# Nanobody design against a DUF4177 domain-containing protein

The target is a DUF4177 domain-containing protein from Bacillota.

Target sequence: MKKVDFVKIKAEFWGFGFGKGTSYGFNKAEDIIRERIENGWEFCGYIPIEMRGTGEIQSISLIFQYEE

Starting nanobody: QVQLQESGGGLVQAGGSLRLSCAASGRTDILDVMGWFRQAPGKEREFVATVLLRKGIIVYADFVKGRFTLSRDNAKNMVYLQMNSLKPEDTAVYYCGAVKWISRSGFFLIKFYWGQGTQVTVSS

A model of the two together, with the target as the first chain:
């Protein structure tokens, strides 16, 4: 049975435009991902969860899965 | 390069149901996430339900509490949101959104695409 877990993190900086669209950076993500992988979780990706009406992303959720 | 078009919004009484549809066109093969977001008057835009396209993982916001179901038709590049047991607080403009993950040394980057939005109004 697969379990899913979510970790919310705030945007720390942005503005590195790479073509069309908006790019945002999240420095805390590496430590959180490393810790979860060491505890047996698979990192599956991330989604934006809070943003301003202008589309500016304020937070993301890291998504992890665990089998068993 | 990606265009999103929503449909299915409207006026419904509390307790009722609506089904939103989102058609994706253009370079859709590069997308990592698709889903639904909403913005009520005077509030920030928030996620409602998303699917990680590669793994098929569906993520719902806490306020959904089983009332909404996200589904997709990969052959047609369509994502749907079945909304049941609607409440007045669900009144908002609902946007289809798509995400492309961009990996650069040490950075988790997002390229985001928005639809124009479809109004959902729930009256008591």
């Amino acid at each position: 049975m697969k379990k899913v877990d979510f970790v919310k993190i705030k945007a720390e900086f942005w503005g590195f435009g790479f073509g069309k669209g908006t790019s945002y950076g999240f420095n805390k993500a590496e430590d959180i991902i490393r810790e979860r992988i060491e505890n047996g979780w698979e990192f599956c990706g991330y989604i934006p969860i809070e943003m301003r009406g202008t589309g500016e992303i304020q937070s993301i959720s890291l998504i992890f899965q665990y089998e068993e | 390069q990606v265009q999103l078009q929503e449909s299915g919004g409207g006026l419904v009484q509390a307790g009722g149901s609506l089904r939103l549809s989102c058609a994706a066109s253009g370079r859709t093969d590069i997308l990592d996430v698709m889903g639904w977001f909403r913005q009520a008057p005077g509030k920030e835009r928030e996620f409602v339900a998303t699917v990680l396209l590669r793994k098929g993982i569906i993520v719902y916001a806490d306020f959904v509490k089983g009332r909404f179901t996200l589904s997709r038709d990969n052959a047609k590049n369509m994502v749907y949101l079945q909304m049941n047991s609607l409440k007045p607080e669900d009144t908002a403009v609902y946007y289809c959104g798509a995400v492309k993950w961009i990996s650069r040394s040490g950075f988790f980057l997002i390229k985001f695409y928005w639809g124009q939005g479809t109004q959902v109004t729930v009256s008591s």

All structures and outcomes here are computed predictions, and none has been checked by experiment.

## Step 1: F107R, L109I and I110V

With F107R, L109I and I110V in the binder's CDR3, predicted binding is improved. R107 rests against target W14, whereas F107 only grazed target G25. I109 loses the leucine's backbone hydrogen bond to target Y46, but V110 pairs its backbone with target Y24, and binder D32 gains a hydrogen bond to target Y46. Arginine suits an aromatic face, though no swap can be credited alone. All three enter the working design.

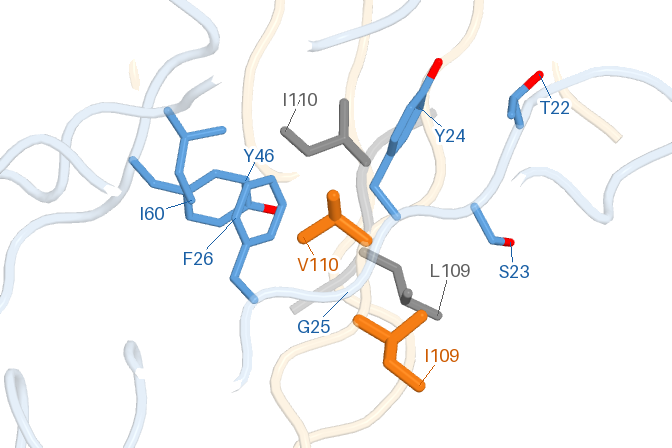
I110V and L109I near target Y24 and Y46, with old side chains gray, new ones orange and target residues blue. Here and below, any dashes link polar atoms that lie close in one sampled model; the discussion ignores those that don't recur across predictions.

## Step 2: D32V and R107L

D32V in CDR1 and R107L in CDR3 send computed binding sharply down. The variant cannot be placed reliably, so only the old contacts offer clues. Valine cannot make the aspartate's hydrogen bond to target Y46, and leucine removes the positive charge beside target W14. Either loss could matter.

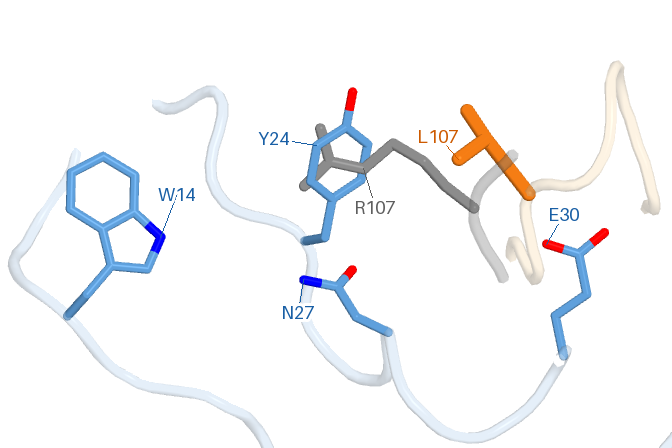
R107L with target W14, Y24, N27 and E30.

## Step 3: L52I, R107K and F108P

Combining L52I in CDR2 with R107K and F108P in CDR3 makes predicted binding weaker. K107 still meets target W14, but I52 loses target C44. F108 had a backbone hydrogen bond to target F26 and lay among target A29, I33, Y46 and I60, while P108 only skims the surface. Losing both the bond and the packing may explain the drop.

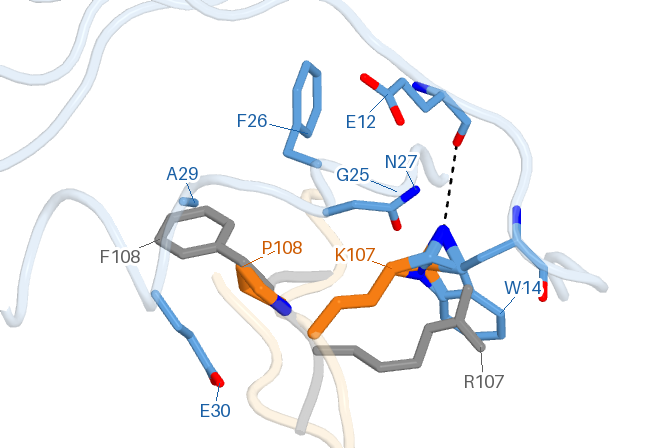
F108P and R107K near target W14, F26 and E30.

## Step 4: V33H and Y113R

After V33H in CDR1 and Y113R in CDR3, predicted affinity falls steeply, and no dependable structure emerges. V33 lay against target Y46, and Y113 against target K20 and G21. Histidine may crowd the first site, or arginine may be repelled by the lysine at the second.

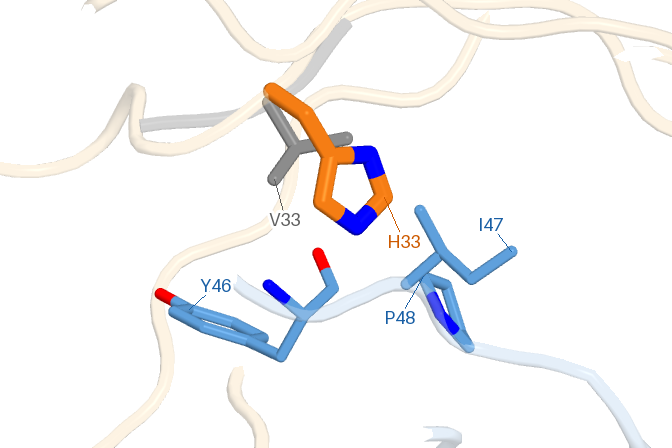
V33H, laid onto the earlier design's pose, beside target Y46, I47 and P48.

## Step 5: W101F and Y113Q

The CDR3 pair W101F and Y113Q is predicted to be very harmful. F101 keeps the backbone hydrogen bond and contact with target Y46 but no longer reaches target F43. Q113 lets go of target K20 and G21, and binder D32 and V33 stop pressing on target Y46. The large aromatics plausibly help seat the loops, though their effects cannot be separated.

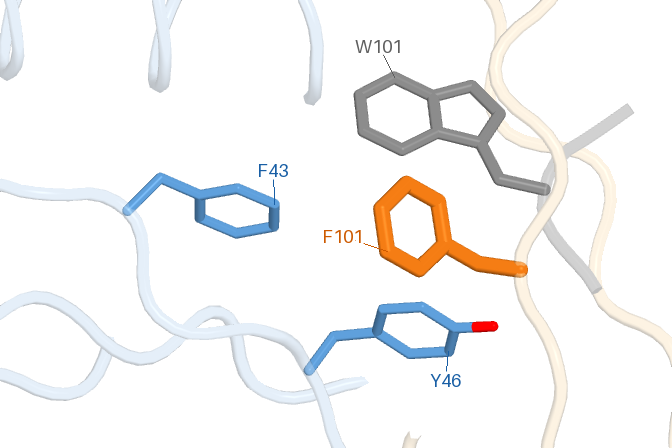
W101F with target F43 and Y46.

## Step 6: V33Y, K55V and F108H

V33Y, K55V and F108H alter one position in each CDR, and predicted binding is greatly reduced. The new arrangement is uncertain. Valine cannot preserve the salt bridge from K55 to target E42, tyrosine adds bulk beside target Y46, and histidine brings polarity to the greasy patch around target F26 and I33. Any of these might contribute.

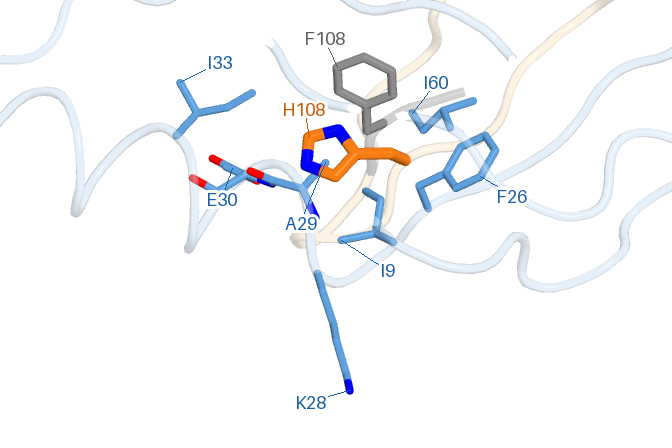
F108H, laid onto the earlier design's pose, among target F26, A29, I33 and I60.

## Step 7: V33M, L52Y and W101I

With V33M in CDR1, L52Y in CDR2 and W101I in CDR3, computed binding goes far down, leaving no trustworthy pose. The original residues together covered the target strand from F43 to Y46. Enlarging two side chains while shrinking the third probably spoils that fit.

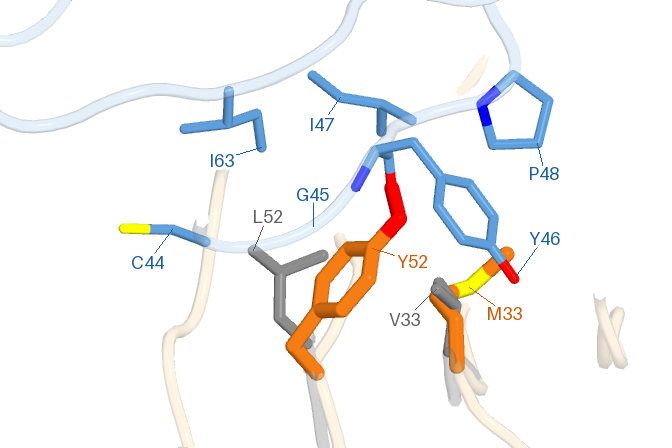
L52Y and V33M along target C44 to P48, with I63 nearby.

## Step 8: L52M, G106L and F112I

L52M in CDR2 joins G106L and F112I in CDR3, and predicted affinity falls. Positions 52 and 106 keep their previous contacts. I112 retains target P48 and I57 but loses the phenylalanine's contact with target Y24 and its backbone bond to target T22. Binder D32 and V33 also disengage from target Y46, so the cost may come from a wider loosening of the loops.

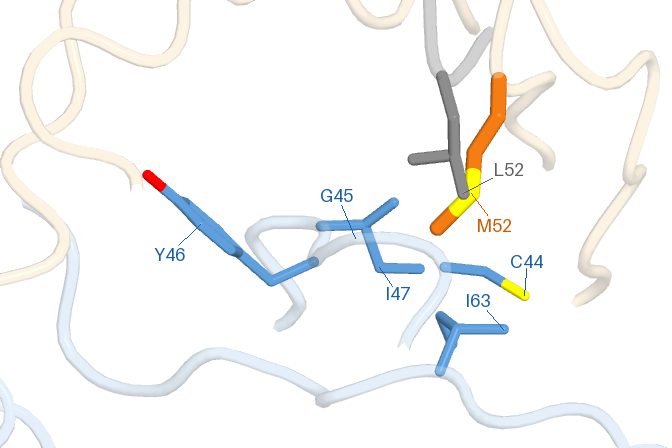
L52M beside target C44, G45 and I63.

## Step 9: D32M, T50W and F112W

D32M, T50W and F112W enlarge a side chain in each CDR, and predicted binding is much weaker. The complex is too uncertain to read. Methionine gives up the polar group that bonded to target Y46, and tryptophan may be too big where T50 brushed target I47 or where F112 sat among target Y24, P48 and I57.

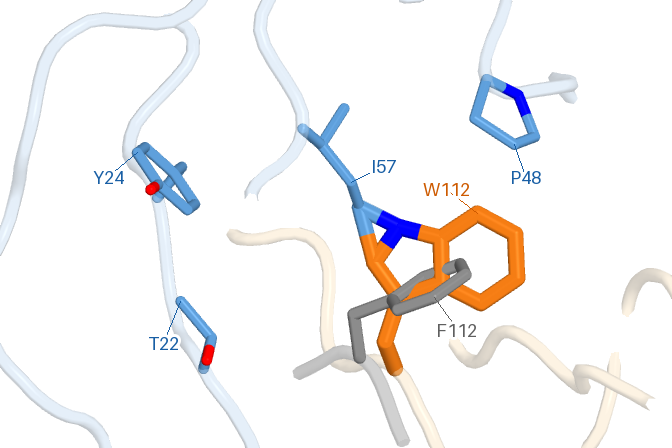
F112W with target T22, Y24, P48 and I57.

## Step 10: V59F, R107A and V110Q

Together, V59F in CDR2 and R107A and V110Q in CDR3 are predicted to be harmful. F59 adds a contact with target I63, but A107 hardly reaches target W14, and Q110 loses the backbone bond to target Y24. The binder shifts, and its D32 and V33 leave target Y46. A polar glutamine in largely hydrophobic surroundings is one possible cause.

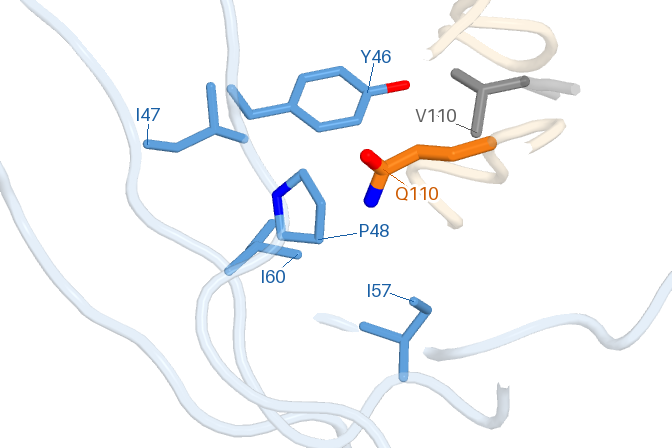
V110Q near target Y46, I57 and I60, with the old binder laid onto the new pose.

## Step 11: V33I, L52R and K111R

When V33I, L52R and K111R are made across the three CDRs, predicted affinity falls a long way. No reliable geometry is available. Two swaps are conservative, at sites touching target Y46 and G21. L52R is the natural suspect because it puts a charge where leucine met target C44, G45 and I63, but it is not tested alone.

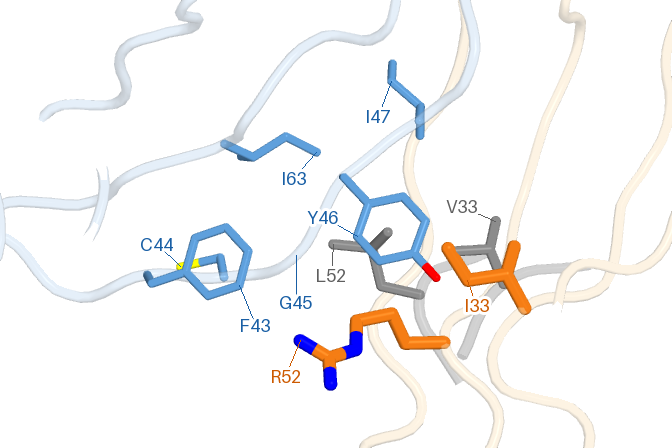
L52R and V33I near target C44, G45, Y46 and I63.

## Step 12: V110I and F112M

V110I restores the starting residue, F112M changes a CDR3 neighbor, and computed binding goes up. I110 keeps the valine's contacts and also reaches target F26. M112 gives up target Y24 but holds target P48 and I57 and the backbone bond to target T22. An extra carbon at 110 and a flexible chain at 112 may fit this hydrophobic surface better. Both swaps join the working design.

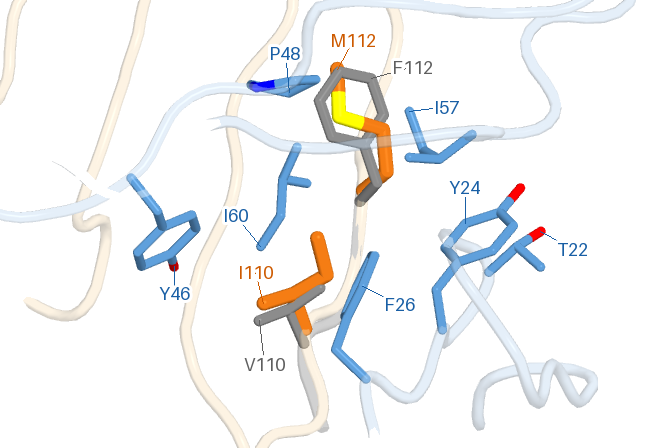
V110I and F112M among target Y24, F26, Y46, P48 and I57.

## Step 13: L52I and F108P

L52I in CDR2 and F108P in CDR3 leave predicted binding essentially unchanged. I52 keeps target G45 but loses target C44 and I63. P108 sheds most of the phenylalanine's hydrophobic contacts, yet this time retains the backbone bond to target F26. Binder W101 and R107 gain contact with target A29 and W14, respectively, which may compensate. The working design stays as it is.

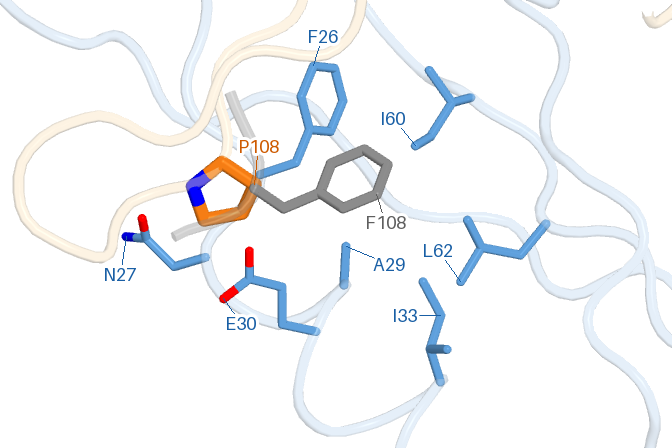
F108P with target F26, N27, A29 and I33.

## Step 14: L52I, R107K and F108P

L52I, R107K and F108P, the set from step 3, are now predicted to be harmless, with no clear gain, and are not kept. I52 meets target G45 and I47, K107 reaches target W14, and P108 holds the backbone bond to target F26. Only positions 110 and 112 differ from step 3, so they may help the loop accommodate proline. The cost of a swap can depend on its neighbors.

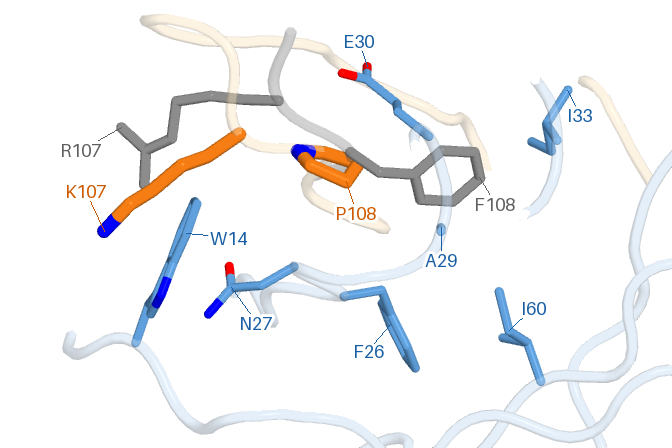
F108P and R107K beside target W14, F26, N27 and E30.

## Step 15: T50I, R54V and I57V

With the CDR2 swaps T50I, R54V and I57V, predicted binding is reduced. I50 makes firmer contact with target I47, but binder V59 loses its own contact there. The shorter V57 no longer reaches target C44, and position 54 has no lasting contact before or after. The added packing seems not to repay the losses.

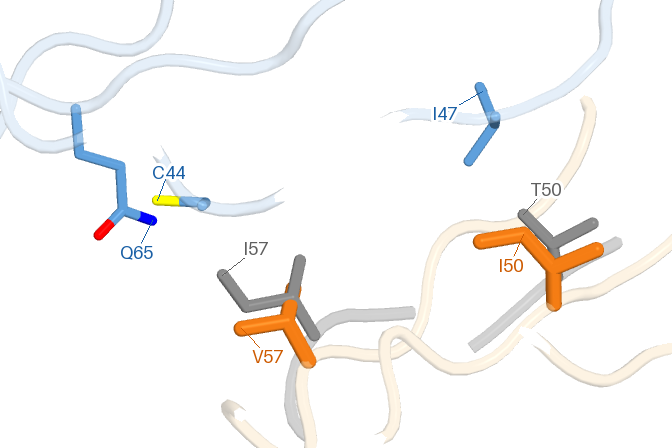
T50I and I57V with target C44, I47 and Q65.

## Step 16: L52I, V99T and F108P

L52I and F108P return with V99T in CDR3, and predicted affinity rises. T99 touches target Y46 and P48 as valine did, and adds a hydrogen bond to that tyrosine. Step 13 differs only in lacking V99T, so this swap accounts for the gain in this setting. Threonine has nearly the shape of valine, and its hydroxyl probably supplies the benefit, even though binder I110 and M112 lose their backbone bonds to target Y24 and T22. All three swaps are carried forward.

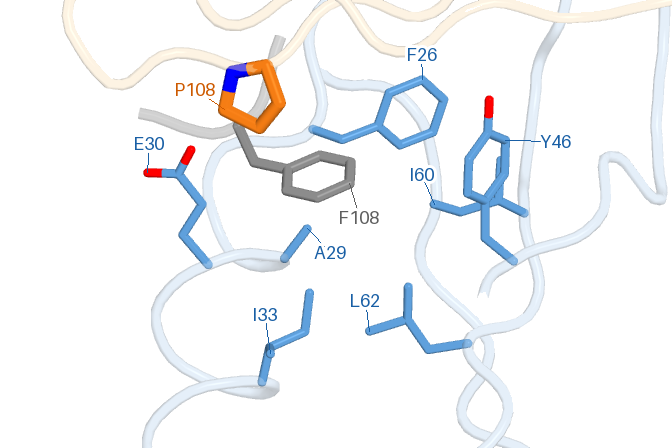
F108P near target F26, E30 and Y46.

## Step 17: V59Y, K100W and S103T

V59Y in CDR2, with K100W and S103T in CDR3, takes computed binding down. Y59 keeps target F6 and I47 and adds target I63. W100 and T103, like their predecessors, only graze target Y46 and E30. Binder I110 loses target I57 but regains its backbone bond to target Y24. These contacts do not explain the decline.

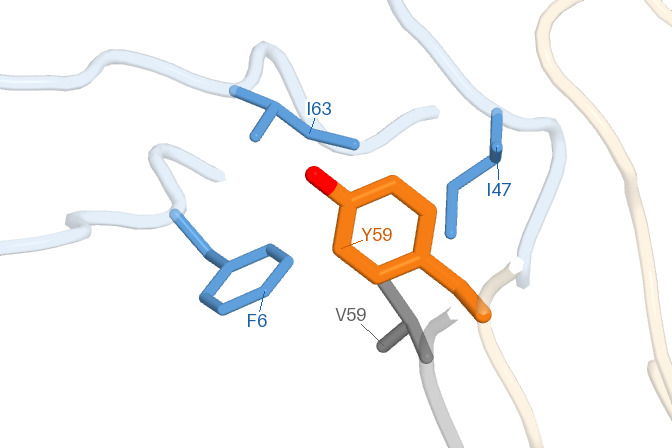
V59Y with target F6, I47 and I63.

## The final design

The best design comes from step 16, and its predicted binding is far stronger than that of the starting nanobody. It carries L52I, V99T, F107R, F108P, L109I and F112M.

Final sequence: QVQLQESGGGLVQAGGSLRLSCAASGRTDILDVMGWFRQAPGKEREFVATVILRKGIIVYADFVKGRFTLSRDNAKNMVYLQMNSLKPEDTAVYYCGATKWISRSGRPIIKMYWGQGTQVTVSS

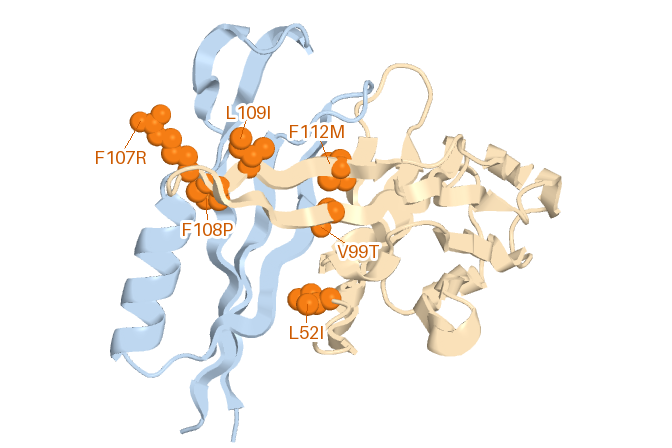
The whole final complex, with the target pale blue, the binder pale orange and side chains that differ from the start as orange spheres.

## What this target wants from a binder

The predictions favor a binder that surrounds target Y46 with close packing and hydrogen bonds. Binder D32 and T99 offer small polar groups, V33 and I110 add aliphatic contact, and W101 supplies a large ring and a backbone bond. The clearest single preference is threonine over valine at 99.

Elsewhere in CDR3, they favor a long cationic side chain at 107 against target W14, a backbone at 108 that bonds to target F26, and isoleucine at 110 paired with methionine at 112. In CDR2, medium-sized aliphatic residues at 52, 57 and 59 cover target F6, C44, G45 and I47, while K55 pairs with target E42. Binder framework residues F37, Q39, E44, R45, F47 and W114 engage the target between I47 and G55, but no step varies them.

The predictions disfavor combinations that enlarge V33, put an aromatic or charged residue at 52, or replace D32, W101 or Y113. Each of these changes comes with other swaps, so the individual warnings remain inferences.